Side-chain requirements of a minibinder against D-ribose pyranase

The site on D-ribose pyranase posed a mixed chemical problem: nonpolar side chains, mostly on loops, lay among exposed backbone groups and acidic residues. A binder had to cover the greasy surface without stranding polar groups away from water. A script mutated a 64-residue helical minibinder, always working from the best design so far. Every structure and binding outcome described here was computed, not measured.

Target sequence: MKKNTLLNSELSYVIATLGHTDEITICDAGLPIPDASQRIDLALIQGIPTFIDTVKATLTEMQIEGVIVAEEFKTVSPQMHDELMTLIAAEEAQCSKSITVSYIPHEEFKIHTRESKAIVRTGECTPYANVIFQSGVVF

Starting binder sequence: SEEEEKEKIIEEIFQIVEENKMKPWLAMLEYYYEKLKKVPKEDLESVKANIIDKAEYAKKAANQ

Structure prediction before any mutation:
Amino acid sequence: MKKNTLLNSELSYVIATLGHTDEITICDAGLPIPDASQRIDLALIQGIPTFIDTVKATLTEMQIEGVIVAEEFKTVSPQMHDELMTLIAAEEAQCSKSITVSYIPHEEFKIHTRESKAIVRTGECTPYANVIFQSGVVF
Amino acid sequence: SEEEEKEKIIEEIFQIVEENKMKPWLAMLEYYYEKLKKVPKEDLESVKANIIDKAEYAKKAANQ
Repeated sequence: MKKNTLLNSELSYVIATLGHTDEITICDAGLPIPDASQRIDLALIQGIPTFIDTVKATLTEMQIEGVIVAEEFKTVSPQMHDELMTLIAAEEAQCSKSITVSYIPHEEFKIHTRESKAIVRTGECTPYANVIFQSGVVF
Repeated sequence: SEEEEKEKIIEEIFQIVEENKMKPWLAMLEYYYEKLKKVPKEDLESVKANIIDKAEYAKKAANQ
């Protein structure tokens, strides 16, 4: 099914159970994931799956109202950062709702991931290609 | 040839996923099939090892 190409039952289950403002992190292959966090490790090998493909798949099932990225993402990896923001803008247009984008230092980003209901690890090797999505409401 | 060896490893990966009924991983492998064909042989062995580990994790979770 195209809708769930990269998503599986574990991630789909988490998305289906999110409350308003709950968070999910989608991260590159290198982001430290706290032992206490629910780790959904999709990485098979370097570059599989990509960050962008994983974001696309997640957004087919998750309504978002907020996005948090590291400040370093924009400055160090601007091309992938811009790809992500294009996807976010498309979501705003499709849903006719504002999505708030916040930038925080990477060290603070890593701490904030502890609030996520799940942290999804991709095979992405681009530096700072990480995002925290804040769940919105579909009604 | 190396291409034939890689194709065999990829077939083994798909067999493991199908035999263990790992539908989410099957969907991802199908999505990335063309990229997998371009992966070096030793990296495909790593993918196979990863899939085996994920299959073992799923069996452990199902027995809980």

In the starting model, binder helix 2 ran across target L6, N8, L42, L44, the G47 to T50 loop segment and D53. Binder helix 3 lay against target D41, L44 and I45. All mutations below were made in the binder.

1. M28A shortened a helix 2 methionine that rested against target L6, L44 and P49. The mutation was predicted to be very harmful, and the starting design was kept. No reliable bound arrangement emerged. Methionine probably filled the space among these nonpolar residues, which the lone methyl group of alanine could not span.

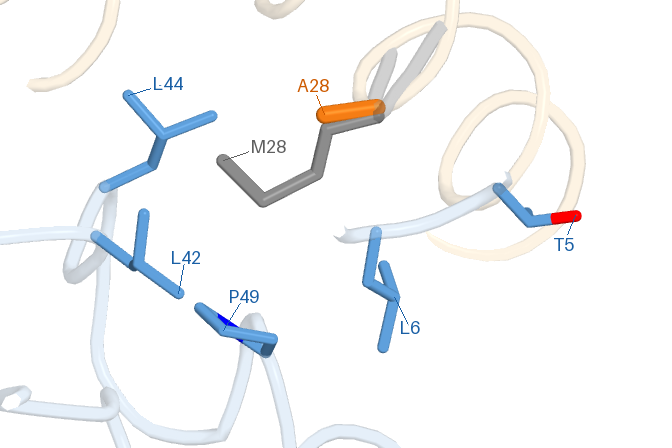
M28A overlaid on the earlier pose, with the old side chain in gray, the new one in orange and target T5, L6, L42, L44 and P49 in blue. The close-ups each come from a single predicted structure, whose polar contacts are dashed; the discussion ignores those that don't recur across predictions.

2. L29M+L36M replaced two helix 2 leucines, of which L29 grazed target L44 and L36 leaned on target I48. The pair was predicted to be strongly harmful and was dropped. The binder could not be placed with confidence. Branched leucine may have supported the interface or the fold better than flexible methionine, but the two effects could not be separated.

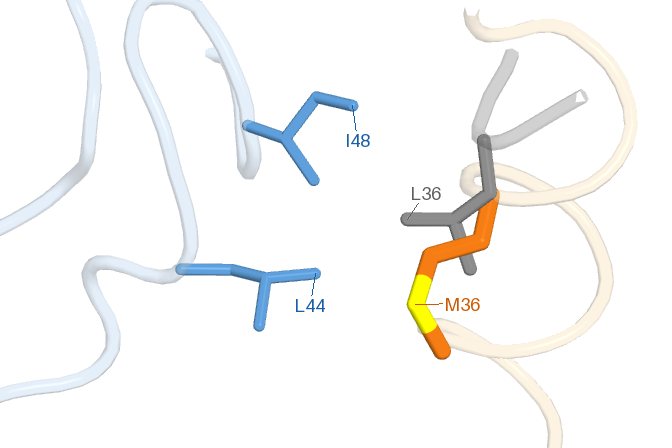
Binder mutation L36M beside target L44 and I48.

3. V47Y put a large aromatic ring in place of a helix 3 valine that touched target I45. This was predicted to be highly harmful, so valine stayed. The modelled complex was too uncertain to supply contacts. A plausible explanation was that tyrosine did not fit the space between the helix and the target loop.

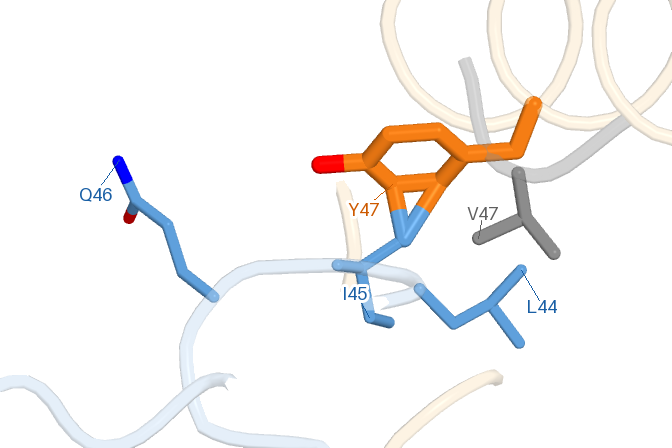
Binder mutation V47Y near target L44, I45 and Q46.

4. D43M+V47F changed two helix 3 residues, both in contact with target I45. Together they were predicted to be very harmful, and neither was retained. No dependable pose was found. As in design 3, an aromatic ring at binder position 47 may have crowded the loop, although D43M could also have contributed.

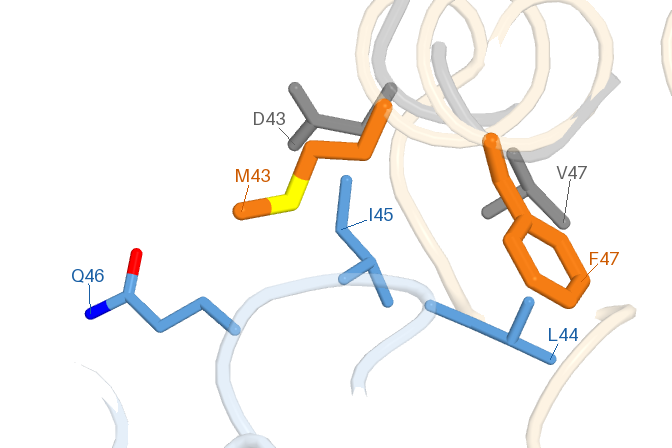
V47F and D43M overlaid on the earlier pose, with target L44, I45 and Q46.

5. Y32R+D43G altered both interface helices. Binder Y32 lay against target L6, I48, P49 and D53 and hydrogen-bonded to D53 and the T50 backbone, while binder D43 touched target I45. The combination was predicted to be severely harmful and was discarded. Its placement on the target was unresolved. Arginine could in principle pair with target D53 but probably could not replace the ring, and glycine may have loosened helix 3.

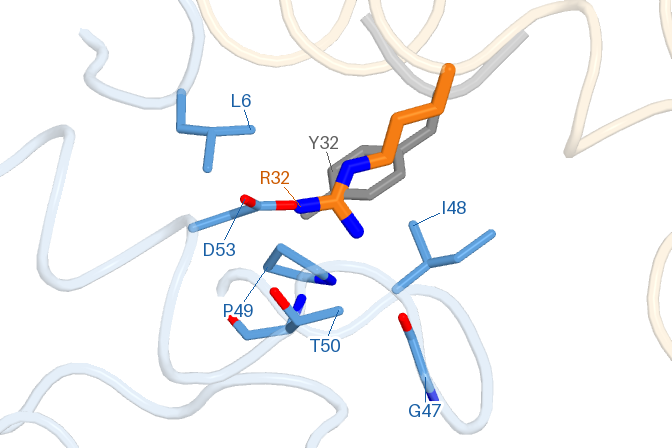
Y32R overlaid on the earlier pose, among target L6, I48, P49, T50 and D53.

6. P24A+Y32A removed the same tyrosine along with a helix 2 proline that contacted target N8. These mutations were predicted to be very harmful, leaving the starting design in place. No trustworthy complex resulted. Loss of the tyrosine's packing and hydrogen bonds seemed the likelier cause, though this design did not isolate it.

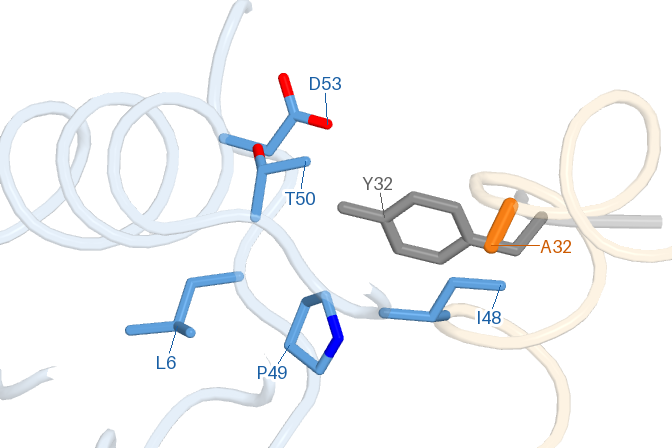
Binder mutation Y32A with target L6, I48, P49, T50 and D53.

7. P24S changed only the proline next to target N8. It was predicted to be helpful, and this design became the best so far. Serine kept the contact with N8, and binder A27 now reached target T5. Releasing the backbone restriction of proline may have let this part of helix 2 settle closer to the target.

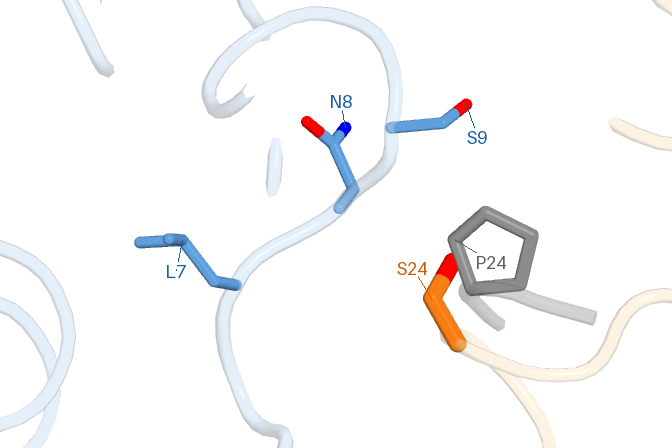
Binder mutation P24S beside target L7, N8 and S9.

8. K35M+N50Q replaced two residues that hydrogen-bonded to the target backbone. Binder K35 bonded to G47 and lay against G47 and I48; binder N50 bonded to A43 and L44 and rested on L44. Predicted to be strongly harmful, the pair was set aside. The binding geometry was uncertain. Methionine lacks the amino group of lysine, and glutamine carries its amide farther out than asparagine, so either could have broken a backbone bond.

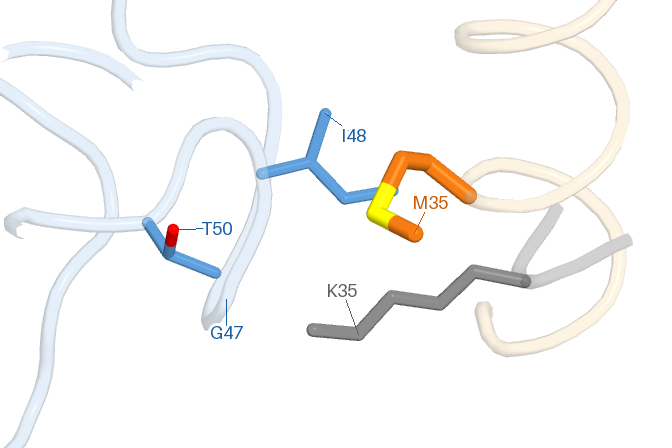
K35M overlaid on the earlier pose, with target G47, I48 and T50.

9. S24D placed a negative charge where serine touched target N8. The mutation was predicted to be helpful and was carried forward. Aspartate contacted target N8 and S9, hydrogen-bonded to the side chain and backbone of S9, and formed a salt bridge with target K2. These gains apparently outweighed two losses: the packing of binder K35 against target G47, and the bond from binder K54 to the target D41 backbone.

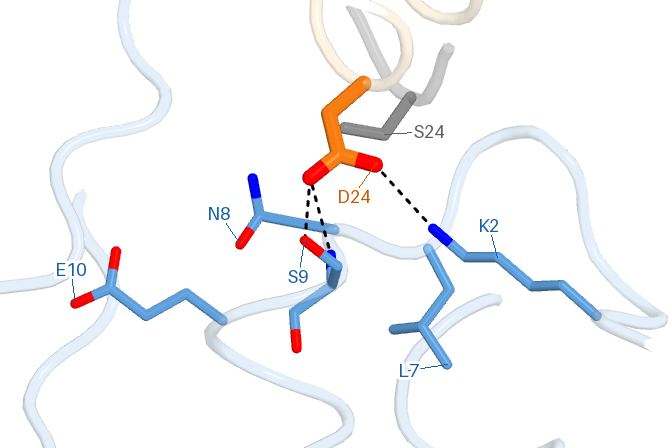
Binder mutation S24D with target K2, L7, N8, S9 and E10.

10. V39L+S46I enlarged a loop residue and a helix 3 residue, neither of which had a consistent target contact. This combination was predicted to be helpful, and both mutations were kept. Binder I46 settled against target I45, which L39 only brushed. Binder K54 regained its backbone bond to target D41 and added a salt bridge to it, while binder L36 lost contact with target I48. Fuller burial of I45 was a reasonable explanation, though neither mutation was tested alone.

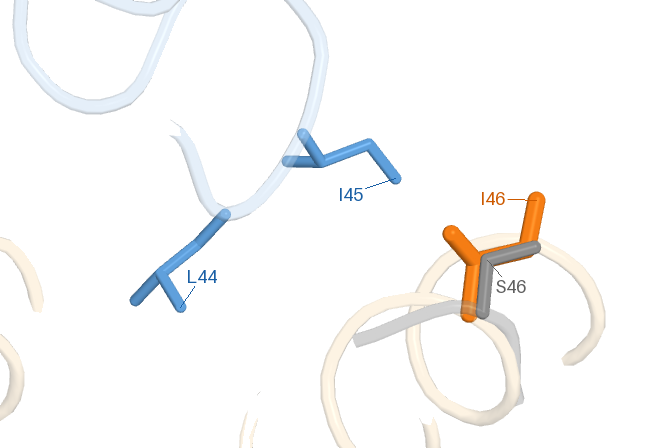
Binder mutation S46I next to target L44 and I45.

11. Y32E substituted an acid for the tyrosine that contacted target L6, I48 and P49 and bonded to T50 and D53. It was predicted to be very harmful, and tyrosine was retained. Glutamate still touched I48 but sat close to the like charge of D53. Other contacts shifted: binder W25 left target L44, and binder K35 traded its bond to target G47 for a salt bridge with D53. Repulsion probably compounded the loss of the ring, a loss shared with designs 5 and 6.

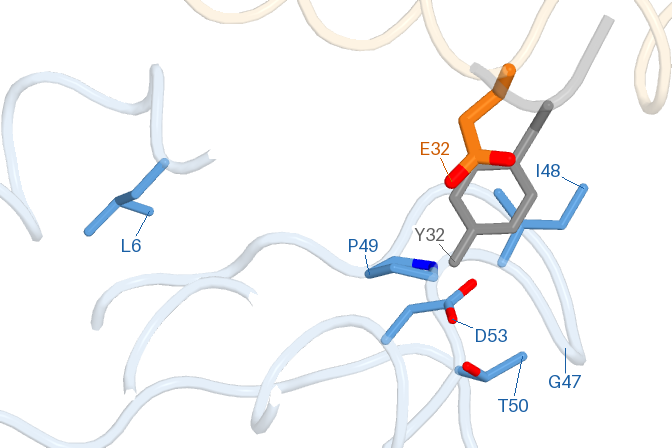
Binder mutation Y32E among target L6, I48, P49, T50 and D53.

12. E30K+L39H reversed the charge of a helix 2 residue that skimmed target N4 and replaced the loop leucine that brushed target I45. The pair was predicted to be harmful and was not adopted. Binder K30 made no lasting target contact, whereas H39 met target I45 and Q46 and bonded to the Q46 backbone. Binder K35 and L36 also gained packing, but the salt bridge from K54 to target D41 disappeared. That loss may have mattered, yet the contacts did not clearly explain the outcome.

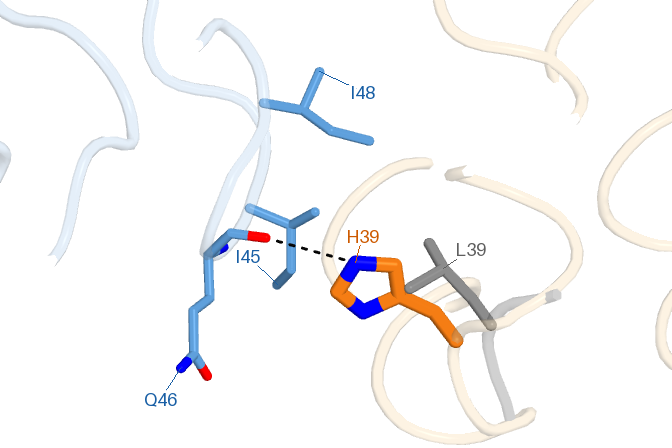
Binder mutation L39H near target I45, Q46 and I48.

13. W25F+Y57K shrank the helix 2 ring that covered target L42 and L44 and replaced a helix 3 tyrosine with no persistent target contact. The mutations were predicted to be helpful, and both entered the best design so far. F25 kept both leucine contacts, K57 stayed off the interface, and binder L29, V47 and K54 gained packing against target L44. The smaller ring may have let its neighbours close around L44, although an indirect effect of Y57K remained possible.

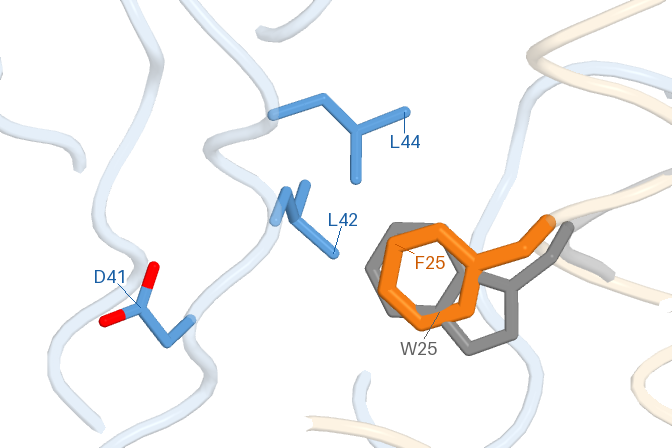
Binder mutation W25F with target D41, L42 and L44.

14. D24S restored serine in place of the aspartate, which at this stage hydrogen-bonded to target N8 and to the side chain and backbone of target S9. The reversal was predicted to be harmful, so aspartate stayed. Serine bonded to N8 but no longer engaged S9, and binder M28 gained a contact with target I48. Together with design 9, this suggested that reaching S9 accounted for much of the advantage of aspartate.

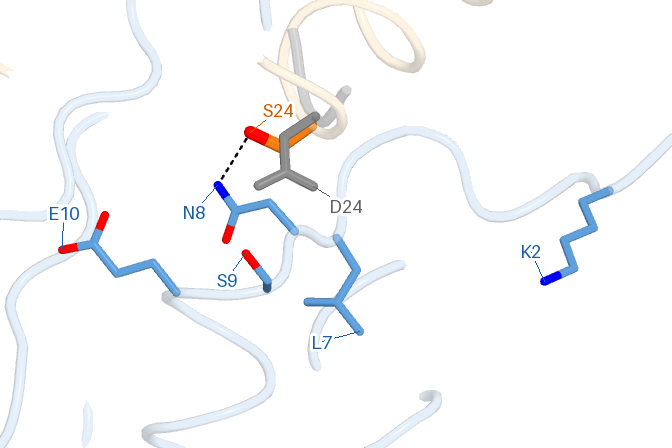
Binder mutation D24S with target K2, L7, N8, S9 and E10.

15. F25M exchanged the ring lying over target L42 and L44 for a flexible nonpolar chain. This mutation was predicted to be harmful and was rejected. Methionine reached only L44, and binder L29 and N50 lost their packing against that residue. A flat ring, whether phenylalanine or tryptophan, appeared better able to span both leucines.

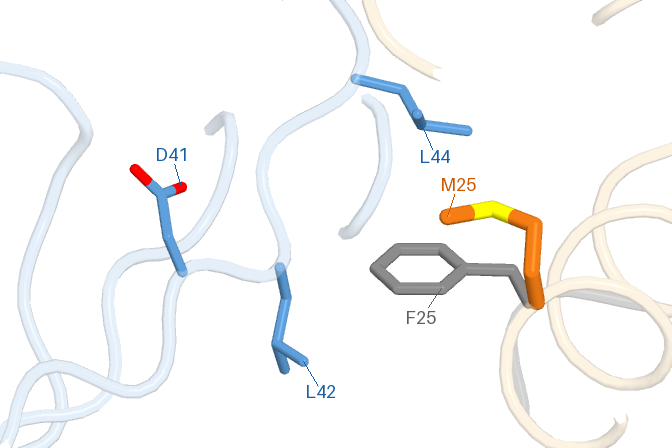
Binder mutation F25M beside target D41, L42 and L44.

16. I46W+K54N changed two helix 3 positions. Binder I46 touched target I45, while K54 lay along target L44, bonded to the D41 and A43 backbone and formed a salt bridge with D41. The pair was predicted to be severely harmful, and neither mutation was kept. No bound position could be assigned reliably. Short, neutral asparagine probably could not reproduce the interactions of lysine, and tryptophan may have been too bulky; either could have been responsible.

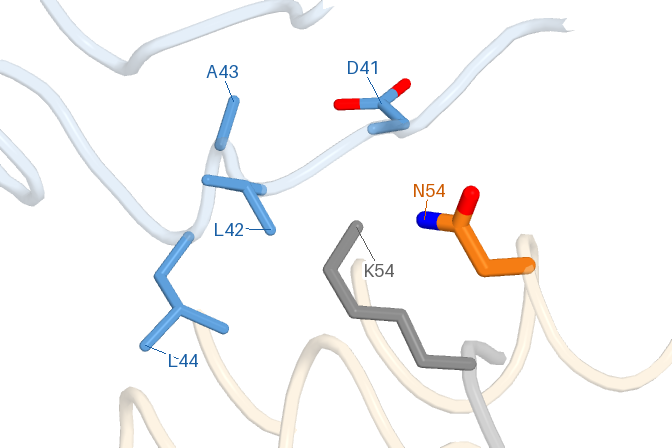
Binder mutation K54N near target D41, L42, A43 and L44.

17. A27H enlarged a helix 2 alanine that contacted target T5. It was predicted to be harmless, leaving the result essentially unchanged, and the best design so far kept alanine. Histidine touched T5 and found no other partner. The position seemed to offer room for a larger side chain without rewarding it.

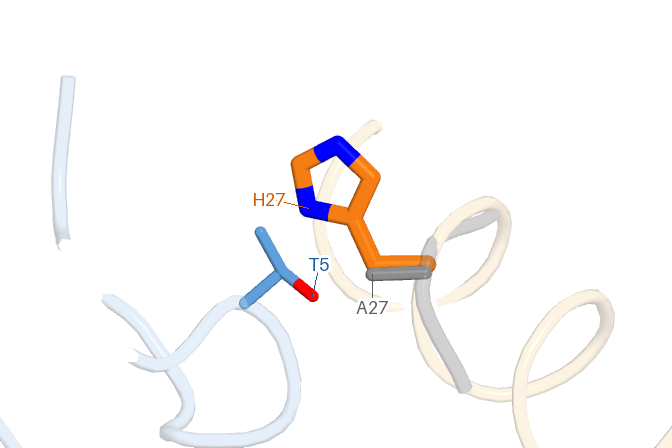
Binder mutation A27H next to target T5.

18. A27L+Y31E replaced the alanine beside target T5 and a helix 2 tyrosine that rested on target L6 and D53 and hydrogen-bonded to D53. The combination was predicted to be highly harmful and was dropped. L27 only grazed target T5 and L6, and E31 held no stable target contact. Since position 27 had tolerated histidine, trading a ring for an acid near D53 was the likelier cause, though a cost from leucine was not excluded.

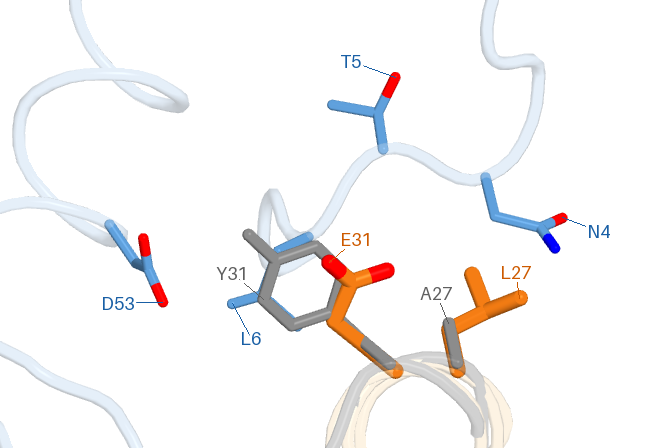
Binder mutations Y31E and A27L with target N4, T5, L6 and D53.

Design 13 was the best overall. It differed from the start by P24D+W25F+V39L+S46I+Y57K, was predicted to be far better than that design, and had a confidently modelled interface.

Final binder sequence: SEEEEKEKIIEEIFQIVEENKMKDFLAMLEYYYEKLKKLPKEDLEIVKANIIDKAEKAKKAANQ

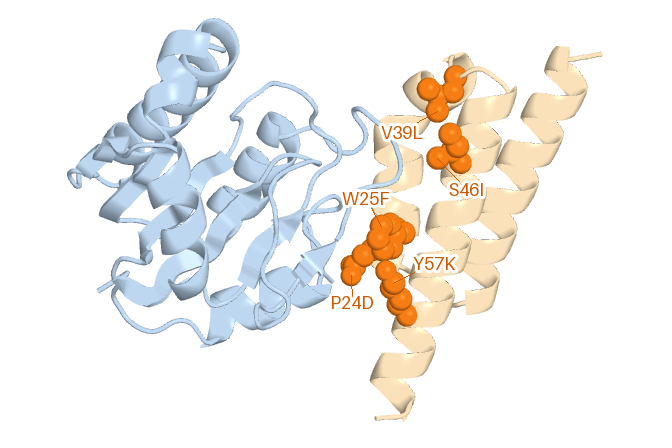
The whole final complex, with the target in pale blue, the binder in pale orange and side chains that differ from the start as orange spheres.

Overall, the predictions favored a binder that fitted closely around the nonpolar loop residues of this target. On helix 2, that meant a long nonpolar side chain at position 28 to bridge target L6, L44 and P49, and an aromatic ring at 25 to cover target L42 and L44. Tyrosines at binder positions 31 and 32 combined packing with hydrogen bonds to target D53, with the more direct evidence for Y32. Aliphatic residues at binder positions 29, 36, 46, 47 and 51 completed the cover over target L44, I45 and I48.

Around that core, the predictions favored polar side chains able to reach the target backbone. Aspartate at binder position 24, bonded to target S9, was the clearest case. Binder K35, N50 and K54 held the backbone between target D41 and G47, although they were mutated only in pairs. The changes to avoid were truncating binder M28, removing the ring at 25 or 32, putting an aromatic residue at 47, and placing an acid next to target D53.